# Fitting an antibody Fv to a strand and helix of a UPF0033 protein

An aspartate on an exposed strand marks this site, its carboxylate facing the antibody's CDR-H3, with a helix running alongside the strand. The target is a UPF0033 domain-containing protein from Alphaproteobacteria.

Target sequence: MKNKNSEPKYFLDITKEVCPITFVRVRLQIEKMSPNEILEVLLQGEEPMSSILSSVEELGHTILSVDLDPPSDKVSPPIYRALIKSQAKGKDN

Starting Fv: VH: QVQLQQSGPELVKPGASVKISCKASGYYFKLFFMSWVKQRPGEGPEWIGRILPLNGVTSSTGKFKDKATLTADKSSNTAYIHLSSLTSEDSAVYFCARFSRPRPFEYWGQGTTLTVSS VL: DIQMTQSPASLSASVGEAVTITCRLSENVNNYLAWYQQKQGKSPQLLVYRASNLAEGVPSRFSGSGSGTQFSLKINSLQPEDFGTYYCQHYYDVPLTFGGGTKLEIK

Predicted starting complex, target first:
């Protein structure tokens, strides 16, 4: 049985969503998460990924990794996989 | 084809600073963490820290907090490590390596030898 | 930080023998452990990722095993080109850390 502490507990596939729904869904999911829980997000396109990564960093969460999904660039536009670890809000503590 | 090309060897005097570059090609540079690794002769690799070029966010070990500054230039697909207040302990080979969680350091630069000598 | 203890520090073996290198960690990293081979004067090269998956082009005589806090790299039927230094590395969380290395000499 694999240890689940380090694996994503939550998953969002928003490759079929458009702005602003993509950003709203990611933010709302993170707001429900406890500290150190991990969200896996699938996004298609560089611009949505850049926007979401900048936003979660601004909120103080940790980006663990950004990768292609699949691991190659055969899909156009590429699908990106981001792992985001939620953190306690600094200003609330 | 992913390639990481580092700047050439450096010979510097104690107290000086140096900036080592790592030019990336063959992948989406700004969306992958780039790590820097130090390796002294006869020792294992030591992770210095990383940068996400997209937004410039960095993290590094406390040991390197005041020694190394990581930057990236998205327009030229180049990551940099700036090493300051050099001593002989900083003499090492410095590598850049692209991080990916499925296959962590699959791609490495060729290494840049830094020699700090009086 | 996750501490990594790699053993043995050095190892001599003959061509055709099998060897095992181990890596013990202070914390559970699930299967987020990699193995690298490094030739003198060269960059490390990825051999194994996620504990047991061979990187592209790596010969099948290499195998990785383990999970959690204990991991092994086995090399069956050693070849002359296998000499060099081997490192384990976890990528479960930051900071990323490497083992101290195992120098493998073929004799």
């Amino acid at each position: 049985m694999k240890n689940k502490n380090s694996e994503p507990k939550y998953f969002l596939d928003i490759t079929k969503e458009v702005c602003p729904i993509t950003f709203v869904r990611v933010r709302l999911q993170i707001e429900k998460m406890s500290p150190n829980e991990i969200l896996e997000v699938l996004l298609q396109g560089e611009e949505p990924m850049s926007s979401i990564l900048s936003s979660v960093e601004e909120l103080g969460h940790t980006i663990l990794s950004v990768d292609l999904d699949p691991p190659s660039d055969k899909v156009s536009p590429p699908i990106y996989r981001a792992l985001i670890k939620s953190q306690a809000k600094g200003k609330d503590n | 084809q992913v390639q990481l090309q580092q700047s050439g060897p450096e010979l510097v005097k104690p107290g000086a600073s140096v900036k080592i570059s790592c030019k990336a090609s063959g992948y989406y540079f700004k969306l992958f963490f780039m790590s820097w690794v130090k390796q002294r002769p006869g020792e294992g690799p030591e992770w210095i820290g990383r940068i996400l070029p997209l937004n410039g966010v960095t993290s590094s070990t406390g040991k390197f907090k005041d020694k190394a500054t990581l930057t990236a230039d998205k327009s030229s697909n180049t990551a940099y490590i700036h090493l300051s207040s050099l001593t002989s302990e900083d003499s090492a080979v410095y590598f850049c390596a692209r991080f990916s969680r499925p296959r962590p350091f699959e791609y490495w630069g060729q290494g840049t030898t830094l020699t700090v000598s009086s | 930080d996750i501490q990594m203890t790699q053993s043995p520090a050095s190892l001599s073996a003959s061509v055709g023998e099998a060897v095992t290198i181990t890596c013990r960690l202070s914390e559970n990293v699930n299967n987020y452990l990699a193995w690298y081979q490094q030739k003198q004067g060269k960059s490390p090269q990825l051999l194994v990722y996620r504990a047991s998956n061979l990187a592209e082009g790596v010969p099948s005589r290499f195998s990785g095993s383990g999970s959690g806090t204990q991991f092994s790299l086995k090399i069956n039927s050693l070849q002359p080109e296998d000499f060099g230094t081997y490192y384990c590395q976890h990528y479960y969380d930051v900071p990323l850390t490497f083992g101290g290395g195992t120098k493998l000499e073929i004799k």

Every structure and binding effect here is a computed estimate, plausible but never measured. Numbering is sequential along each chain, with no antibody scheme. Antibody residues are marked heavy or light, and all others belong to the target.

## 1. Heavy serine 100 to lysine, light tyrosine 32 to serine

In the starting design, our first baseline, heavy Ser100 hydrogen-bonds to that aspartate, Asp67, while light Tyr32 grazes Ser6. The mutant is predicted to bind more weakly. It has no reliable pose, so there is no evidence that the lysine finds a salt bridge, and neither substitution can be blamed alone.

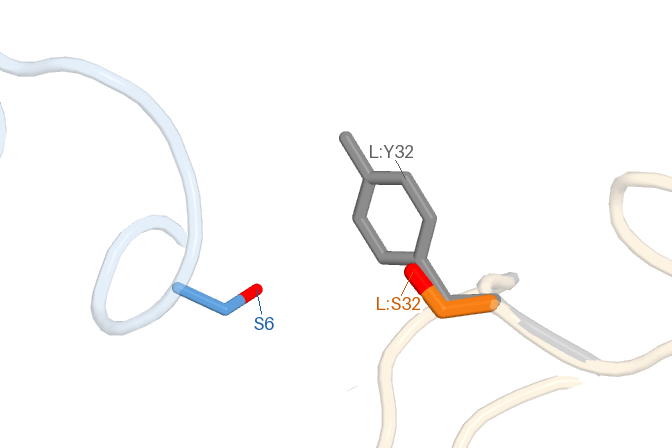
Light tyrosine 32 to serine, overlaid on the baseline pose near Ser6, with the old side chain gray, the new one orange and target residues blue. In every panel, a dashed line is a polar contact in that particular model; a bond that most other predictions lack is treated as absent in the text.

## 2. Heavy phenylalanine 99 to tryptophan, light tyrosine 32 to isoleucine

Both original rings make only glancing contact, heavy Phe99 with Leu64 and Ser65, and light Tyr32 with Ser6. The calculation disfavors the pair. The larger indole may crowd CDR-H3, but the docking is too uncertain to tell.

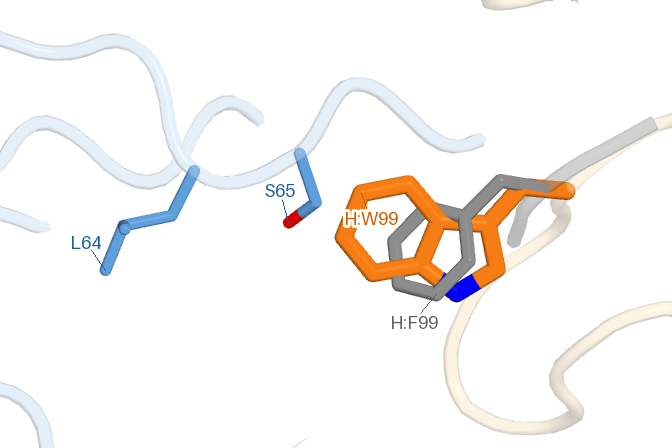
Heavy phenylalanine 99 to tryptophan, overlaid on the baseline pose beside Leu64 and Ser65.

## 3. Heavy serine 100 to glutamate, heavy arginine 101 to asparagine

Heavy Ser100 and the backbone of heavy Arg101 both hydrogen-bond to Asp67, and the arginine lies against Ser65 and Leu83. This mutant ranks lower. Its placement is unresolved, though adding an acid and removing a positive charge beside Asp67 could well be repulsive.

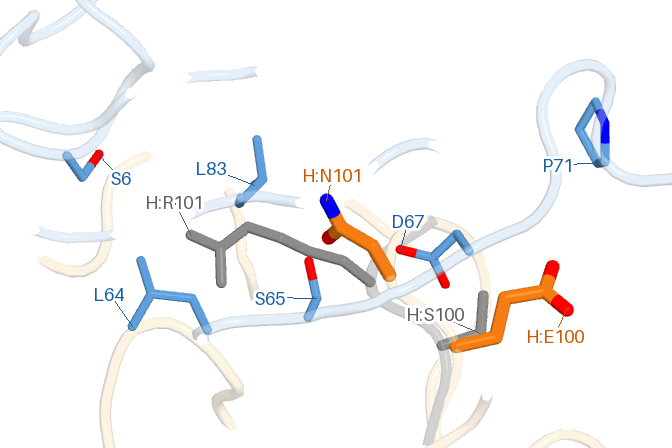
Heavy serine 100 to glutamate and arginine 101 to asparagine, overlaid on the baseline pose near Ser65, Asp67 and Leu83.

## 4. Heavy phenylalanine 99 to arginine

Heavy Phe99, which brushes Leu64 and Ser65, now changes alone. The substitution is predicted to be damaging, and no dependable complex emerges. Since the ring touches so little target, its job may be to support the shape of CDR-H3.

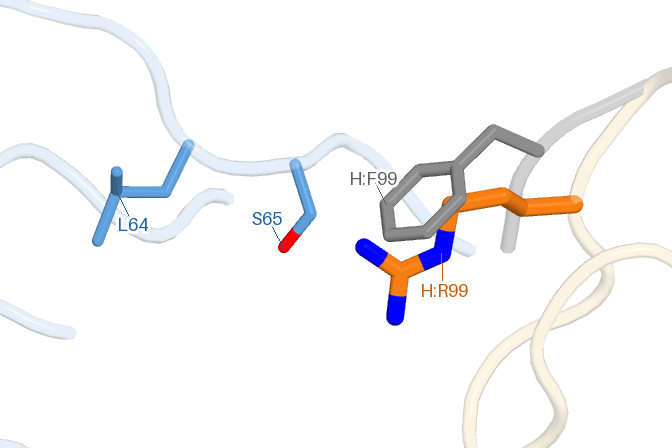
Heavy phenylalanine 99 to arginine, overlaid on the baseline pose beside Leu64 and Ser65.

## 5. Heavy tyrosine 28 to serine, heavy asparagine 55 to tyrosine

Heavy Tyr28 rests on Leu68, and heavy Asn55 hydrogen-bonds to Glu57 on the helix. The mutant is expected to be a weaker binder. Without a trustworthy pose, we cannot separate lost packing at one position from excess bulk at the other.

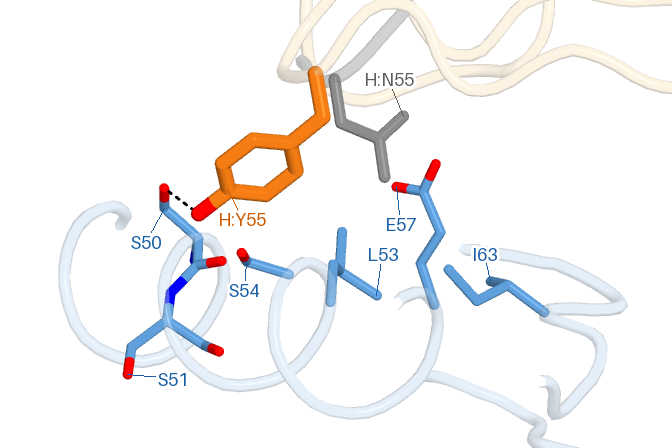
Heavy asparagine 55 to tyrosine, with Ser50, Leu53, Ser54 and Glu57.

## 6. Heavy serine 100 to phenylalanine

This replaces the small polar partner of Asp67 with an aromatic ring. The mutant ranks lower and has no well-defined binding mode. Lysine, glutamate and phenylalanine have all appeared here in disfavored mutants, suggesting that a small residue fits best, though only phenylalanine is tested alone.

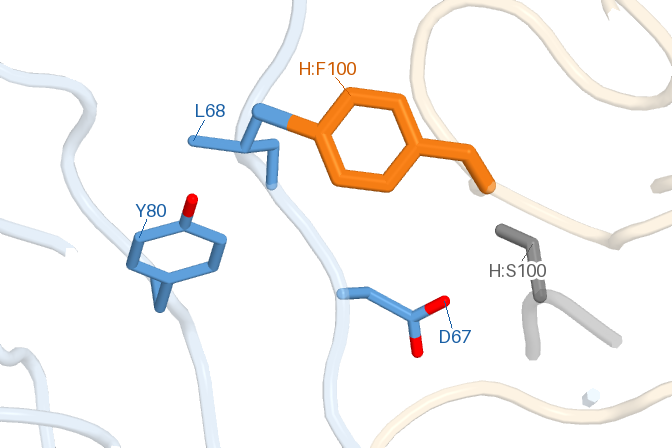
Heavy serine 100 to phenylalanine, near Asp67, Leu68 and Tyr80.

## 7. Light aspartate 93 to glutamine

Light Asp93 in CDR-L3 forms a salt bridge with Lys85. Weaker binding is predicted with glutamine, so the starting design remains the baseline. The new geometry is uncertain, but losing the charge opposite the lysine is a likely cause.

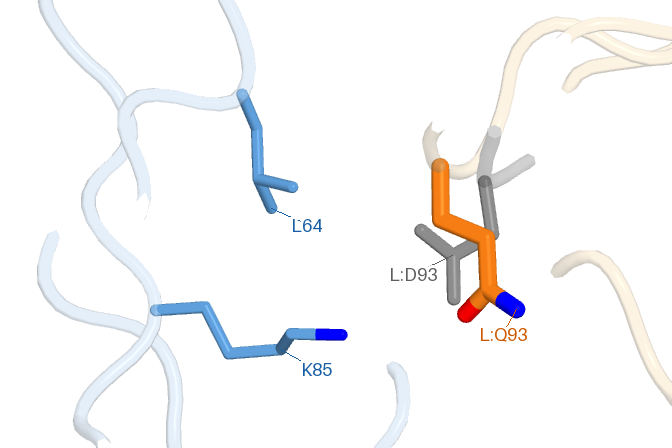
Light aspartate 93 to glutamine, with Leu64 and Lys85.

## 8. Heavy leucine 31 to isoleucine, light asparagine 30 to glycine

Heavy Leu31 sits against Glu46 and Tyr80, and light Asn30 hydrogen-bonds to Ser6. This mutant is predicted to bind far more tightly and becomes the baseline.

Heavy Ile31 keeps Tyr80 and trades Glu46 for Val66, Asp67 and Leu68 on the strand. Light Gly30 only skims Ser6, whose backbone now bonds to light Tyr32. Elsewhere, heavy Leu54 reaches Glu46 and heavy Arg101 reaches Leu64, while heavy Phe32 leaves Leu68 and heavy Arg50 loses its bond to Leu64. Isoleucine's branching near the backbone may suit the strand, and glycine may relax CDR-L1, but the credit belongs to the pair.

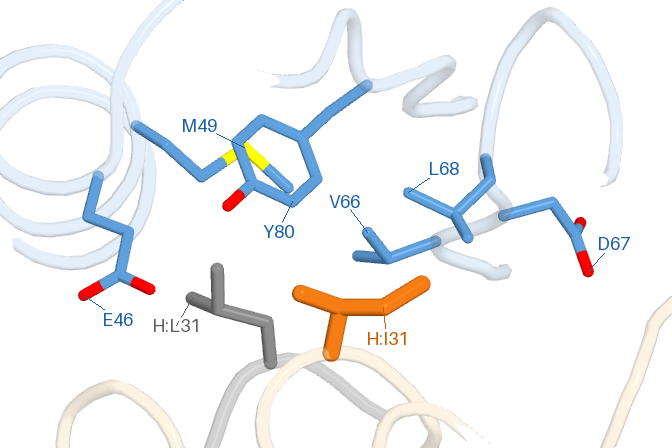
Heavy leucine 31 to isoleucine, among Glu46, Val66, Asp67, Leu68 and Tyr80.

## 9. Light tyrosine 32 to isoleucine

Light Tyr32 now leans on Ser6 and hydrogen-bonds to its backbone. Isoleucine is favored by the calculation and is carried forward.

It hardly reaches Ser6, but light Asn28 picks up Asn3 and light Asp93 settles against Lys85. Heavy Ser100 loses its bond to Asp67, and heavy Arg101 leaves Leu83. The benefit may be indirect, through reseating of the light chain. This substitution was also part of mutant 2, so a disfavored pair need not condemn both members.

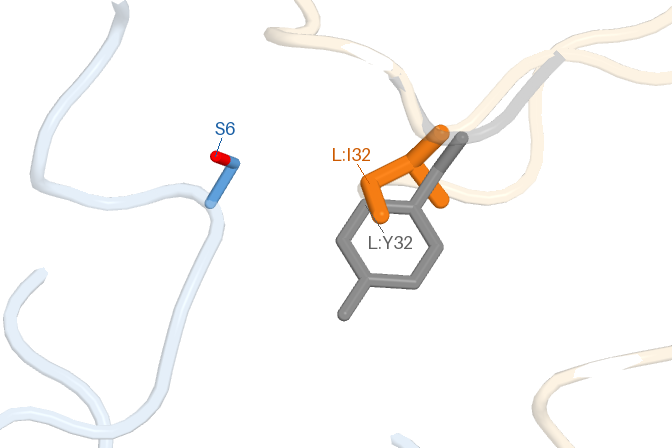
Light tyrosine 32 to isoleucine, beside Ser6.

## 10. Light glycine 30 to arginine, light isoleucine 32 to aspartate

Both baseline residues graze Ser6, and the glycine also brushes Asn3. The charged pair ranks lower. Light Arg30 lies against Ser6 and light Asp32 stays marginal, while heavy Tyr28 loses Pro78 and Tyr80 and heavy Arg50 loses a salt bridge to Glu57. Changing this loop apparently disturbs distant contacts.

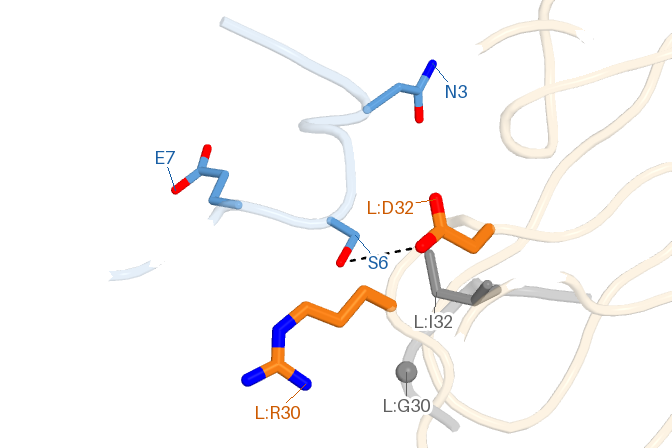
Light glycine 30 to arginine and isoleucine 32 to aspartate, near Asn3, Ser6 and Glu7.

## 11. Heavy asparagine 55 to leucine

In the current baseline, heavy Asn55 touches Ser50 and hydrogen-bonds to Ser54. The leucine mutant is expected to be a stronger binder and takes over as baseline.

Heavy Leu55 covers Ser50, Leu53 and Ser54, so nonpolar packing on the helix plausibly outweighs the lost hydrogen bond. Among other shifts, heavy Arg50 exchanges its Glu57 salt bridge for a bond to the Leu64 backbone, and heavy Arg101 returns from Leu64 to Leu83.

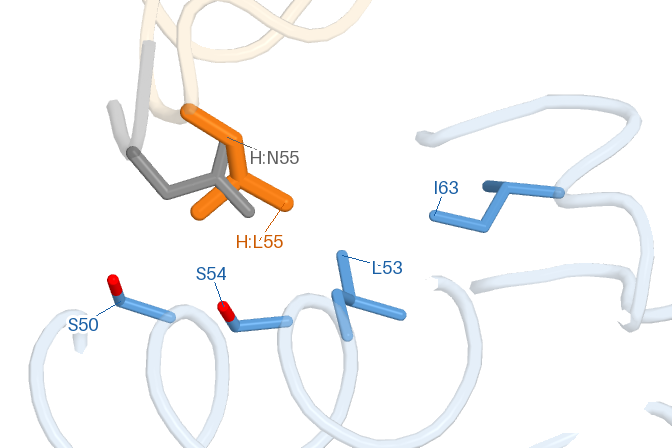
Heavy asparagine 55 to leucine, with Ser50, Leu53, Ser54 and Ile63.

## 12. Heavy arginine 101 to valine, light aspartate 93 to threonine

Heavy Arg101 rests on Leu83, and light Asp93 pairs with Lys85. The mutant is predicted to bind much more weakly. Heavy Val101 contacts Ser65 instead, light Thr93 offers Lys85 only a hydrogen bond, and the pose shifts, with heavy Ile31 losing Met49, Val66 and Asp67. Losing the salt bridge probably contributes, given mutant 7, but the valine's share is unknown.

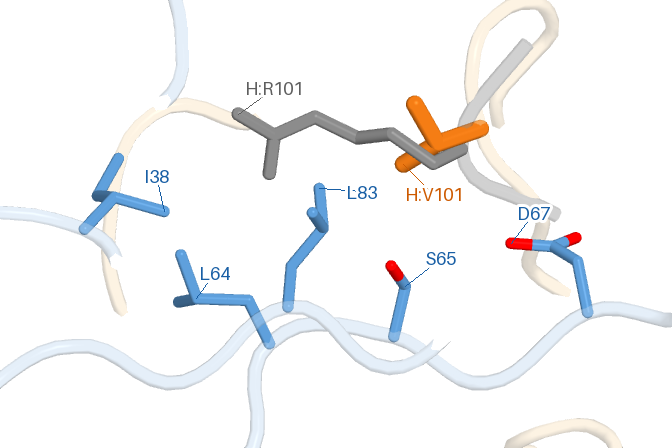
Heavy arginine 101 to valine, near Ser65, Asp67 and Leu83.

## 13. Heavy isoleucine 31 to tryptophan

Heavy Ile31 nestles among Met49, Val66, Asp67 and Tyr80. Tryptophan is strongly disfavored by the calculation. It touches Glu46, Met49 and Tyr80, even hydrogen-bonding to the tyrosine, but gives up Val66 and Asp67. The original leucine also missed them, which suggests that reaching the strand is what counts here.

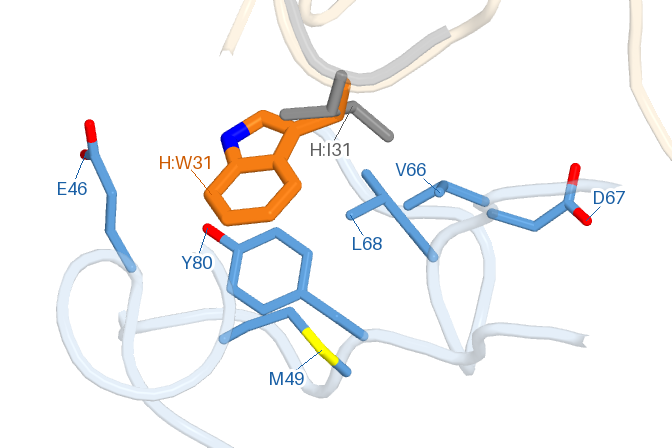
Heavy isoleucine 31 to tryptophan, among Glu46, Met49, Val66, Asp67 and Tyr80.

## 14. Heavy phenylalanine 33 to glycine, light glycine 30 to aspartate

Heavy Phe33 lies across Ile63 and Ser65, whereas light Gly30 just brushes Asn5. Together the substitutions are predicted to be damaging. Neither new residue holds a stable contact. Heavy Leu52 gains Ile63, but heavy Ile31 loses Met49 and Asp67, and heavy Arg50 its bond to Leu64. A cavity left by the ring is a reasonable suspect, although it is not tested alone.

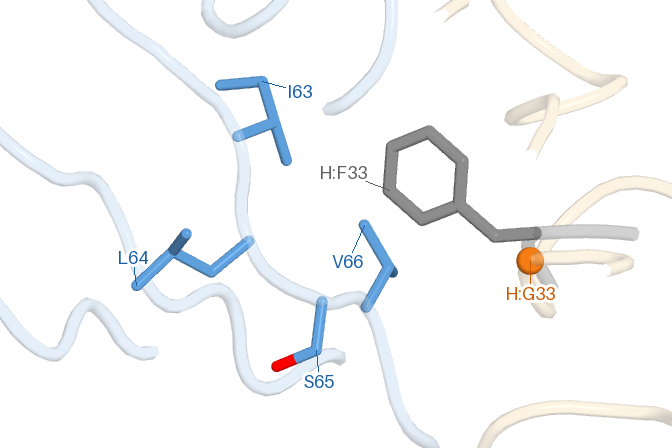
Heavy phenylalanine 33 to glycine, beside Ile63, Leu64, Ser65 and Val66.

## 15. Heavy phenylalanine 33 to tyrosine

Here the ring over Ile63 and Ser65 acquires a hydroxyl. The mutant ranks lower. Tyrosine keeps both contacts, adds Leu64 and hydrogen-bonds to the Ile63 backbone, while heavy Ile31 loses Met49. The contacts do not readily explain the result; burying a hydroxyl may cost more than its bond repays.

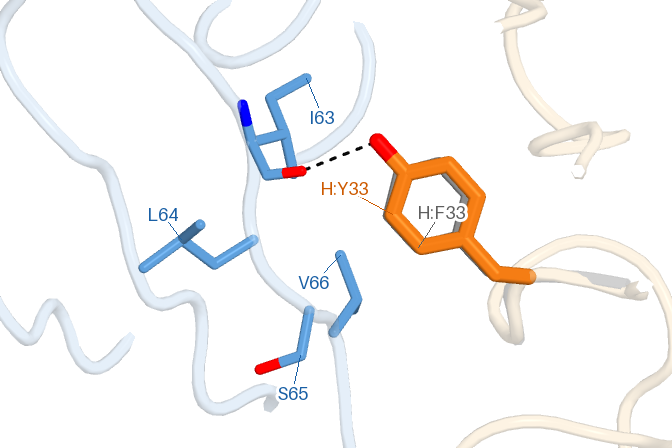
Heavy phenylalanine 33 to tyrosine, beside Ile63, Leu64, Ser65 and Val66.

## 16. Heavy tyrosine 28 to isoleucine

By now heavy Tyr28 touches and hydrogen-bonds to Asp73 in a target loop. Isoleucine is predicted to be tolerated, with no clear gain, and the baseline stands. It rests on Leu68 instead, apparently an even trade.

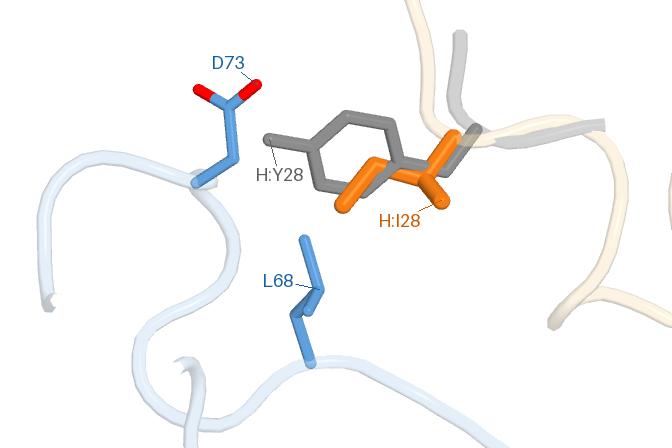
Heavy tyrosine 28 to isoleucine, with Leu68 and Asp73.

## 17. Heavy leucine 54 to tryptophan

Heavy Leu54 contacts Ser50 on the helix. The mutant ranks about level with the baseline and is not kept. The indole spreads over Glu46, Met49, Ser50, Leu53 and Tyr80 and hydrogen-bonds to Ser50, but heavy Ile31 loses Met49, Val66 and Asp67. The two side chains may compete for space, cancelling the gain.

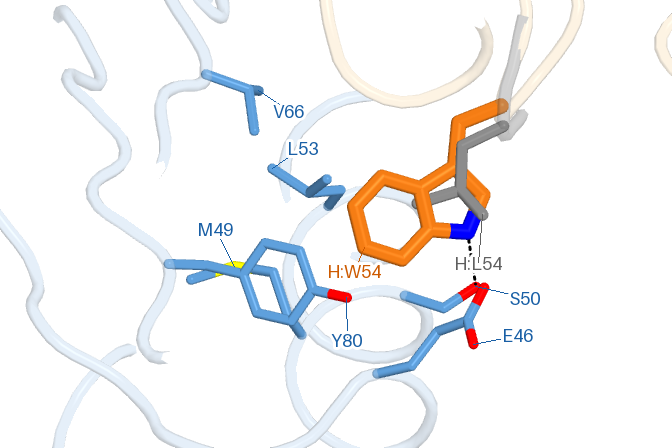
Heavy leucine 54 to tryptophan, among Glu46, Met49, Ser50, Leu53 and Tyr80.

## 18. Heavy arginine 50 to phenylalanine

Heavy Arg50 hydrogen-bonds to the backbone of Ile63 and Leu64. Predicted binding is essentially unchanged, and arginine stays. Phenylalanine scarcely meets those residues, but new packing may compensate: heavy Pro102 on Asp67, light Asn31 on Ser6 and light Val94 on Leu64.

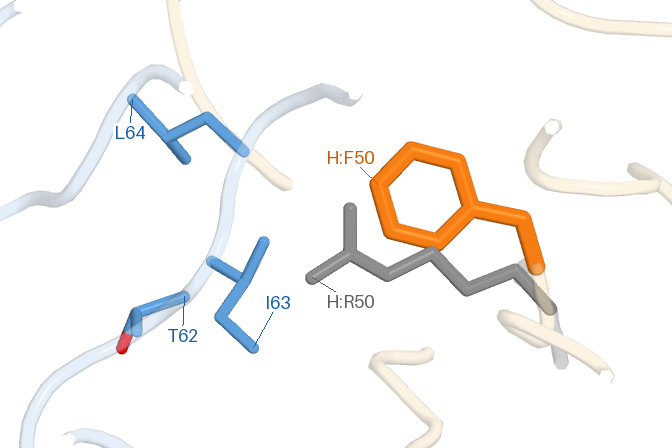
Heavy arginine 50 to phenylalanine, near Thr62, Ile63 and Leu64.

## What this target wants from a binder

The best design is mutant 11, which is predicted to bind far more tightly than the start. It carries heavy Ile31, heavy Leu55, light Gly30 and light Ile32.

Final Fv: VH: QVQLQQSGPELVKPGASVKISCKASGYYFKIFFMSWVKQRPGEGPEWIGRILPLLGVTSSTGKFKDKATLTADKSSNTAYIHLSSLTSEDSAVYFCARFSRPRPFEYWGQGTTLTVSS VL: DIQMTQSPASLSASVGEAVTITCRLSENVGNILAWYQQKQGKSPQLLVYRASNLAEGVPSRFSGSGSGTQFSLKINSLQPEDFGTYYCQHYYDVPLTFGGGTKLEIK

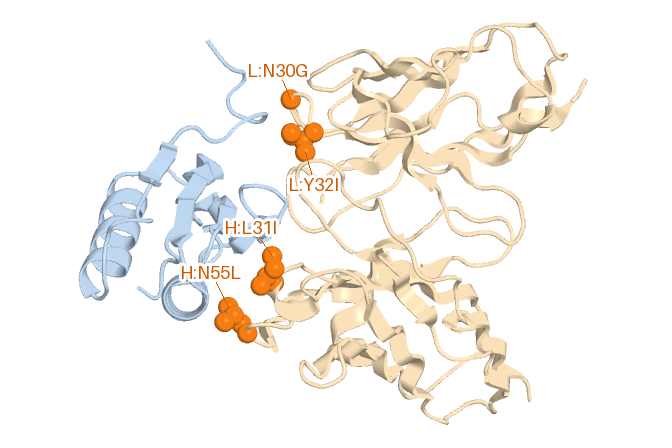
The final complex, with the target pale blue, the Fv pale orange and side chains that differ from the start as orange spheres.

The predictions favor well-fitted nonpolar side chains along the strand and helix: isoleucine at heavy 31 among Met49, Val66, Asp67 and Tyr80, phenylalanine at heavy 33 over Ile63 and Ser65, and leucine at heavy 55 against Ser50, Leu53 and Ser54. They also favor keeping heavy Phe99, the acid at light 93 opposite Lys85, and the small heavy Ser100, which bonds to Asp67 in the final model. Heavy Arg101 seems worth keeping, though it never changes alone, and the salt bridge from heavy Lys30 to Glu46 is untested.

Near the target's N-terminal loop, the calculation prefers glycine and isoleucine at light 30 and 32 to the charged pair tried. Heavy 28, 50 and 54 each tolerate a quite different side chain. The things to avoid, by these predictions, are bulk at heavy 31 or 100, a hydroxyl on the heavy 33 ring, arginine at heavy 99 and a neutral residue at light 93. An extra hydrogen bond brings no predicted gain in the mutants where heavy 31 loses part of its packing.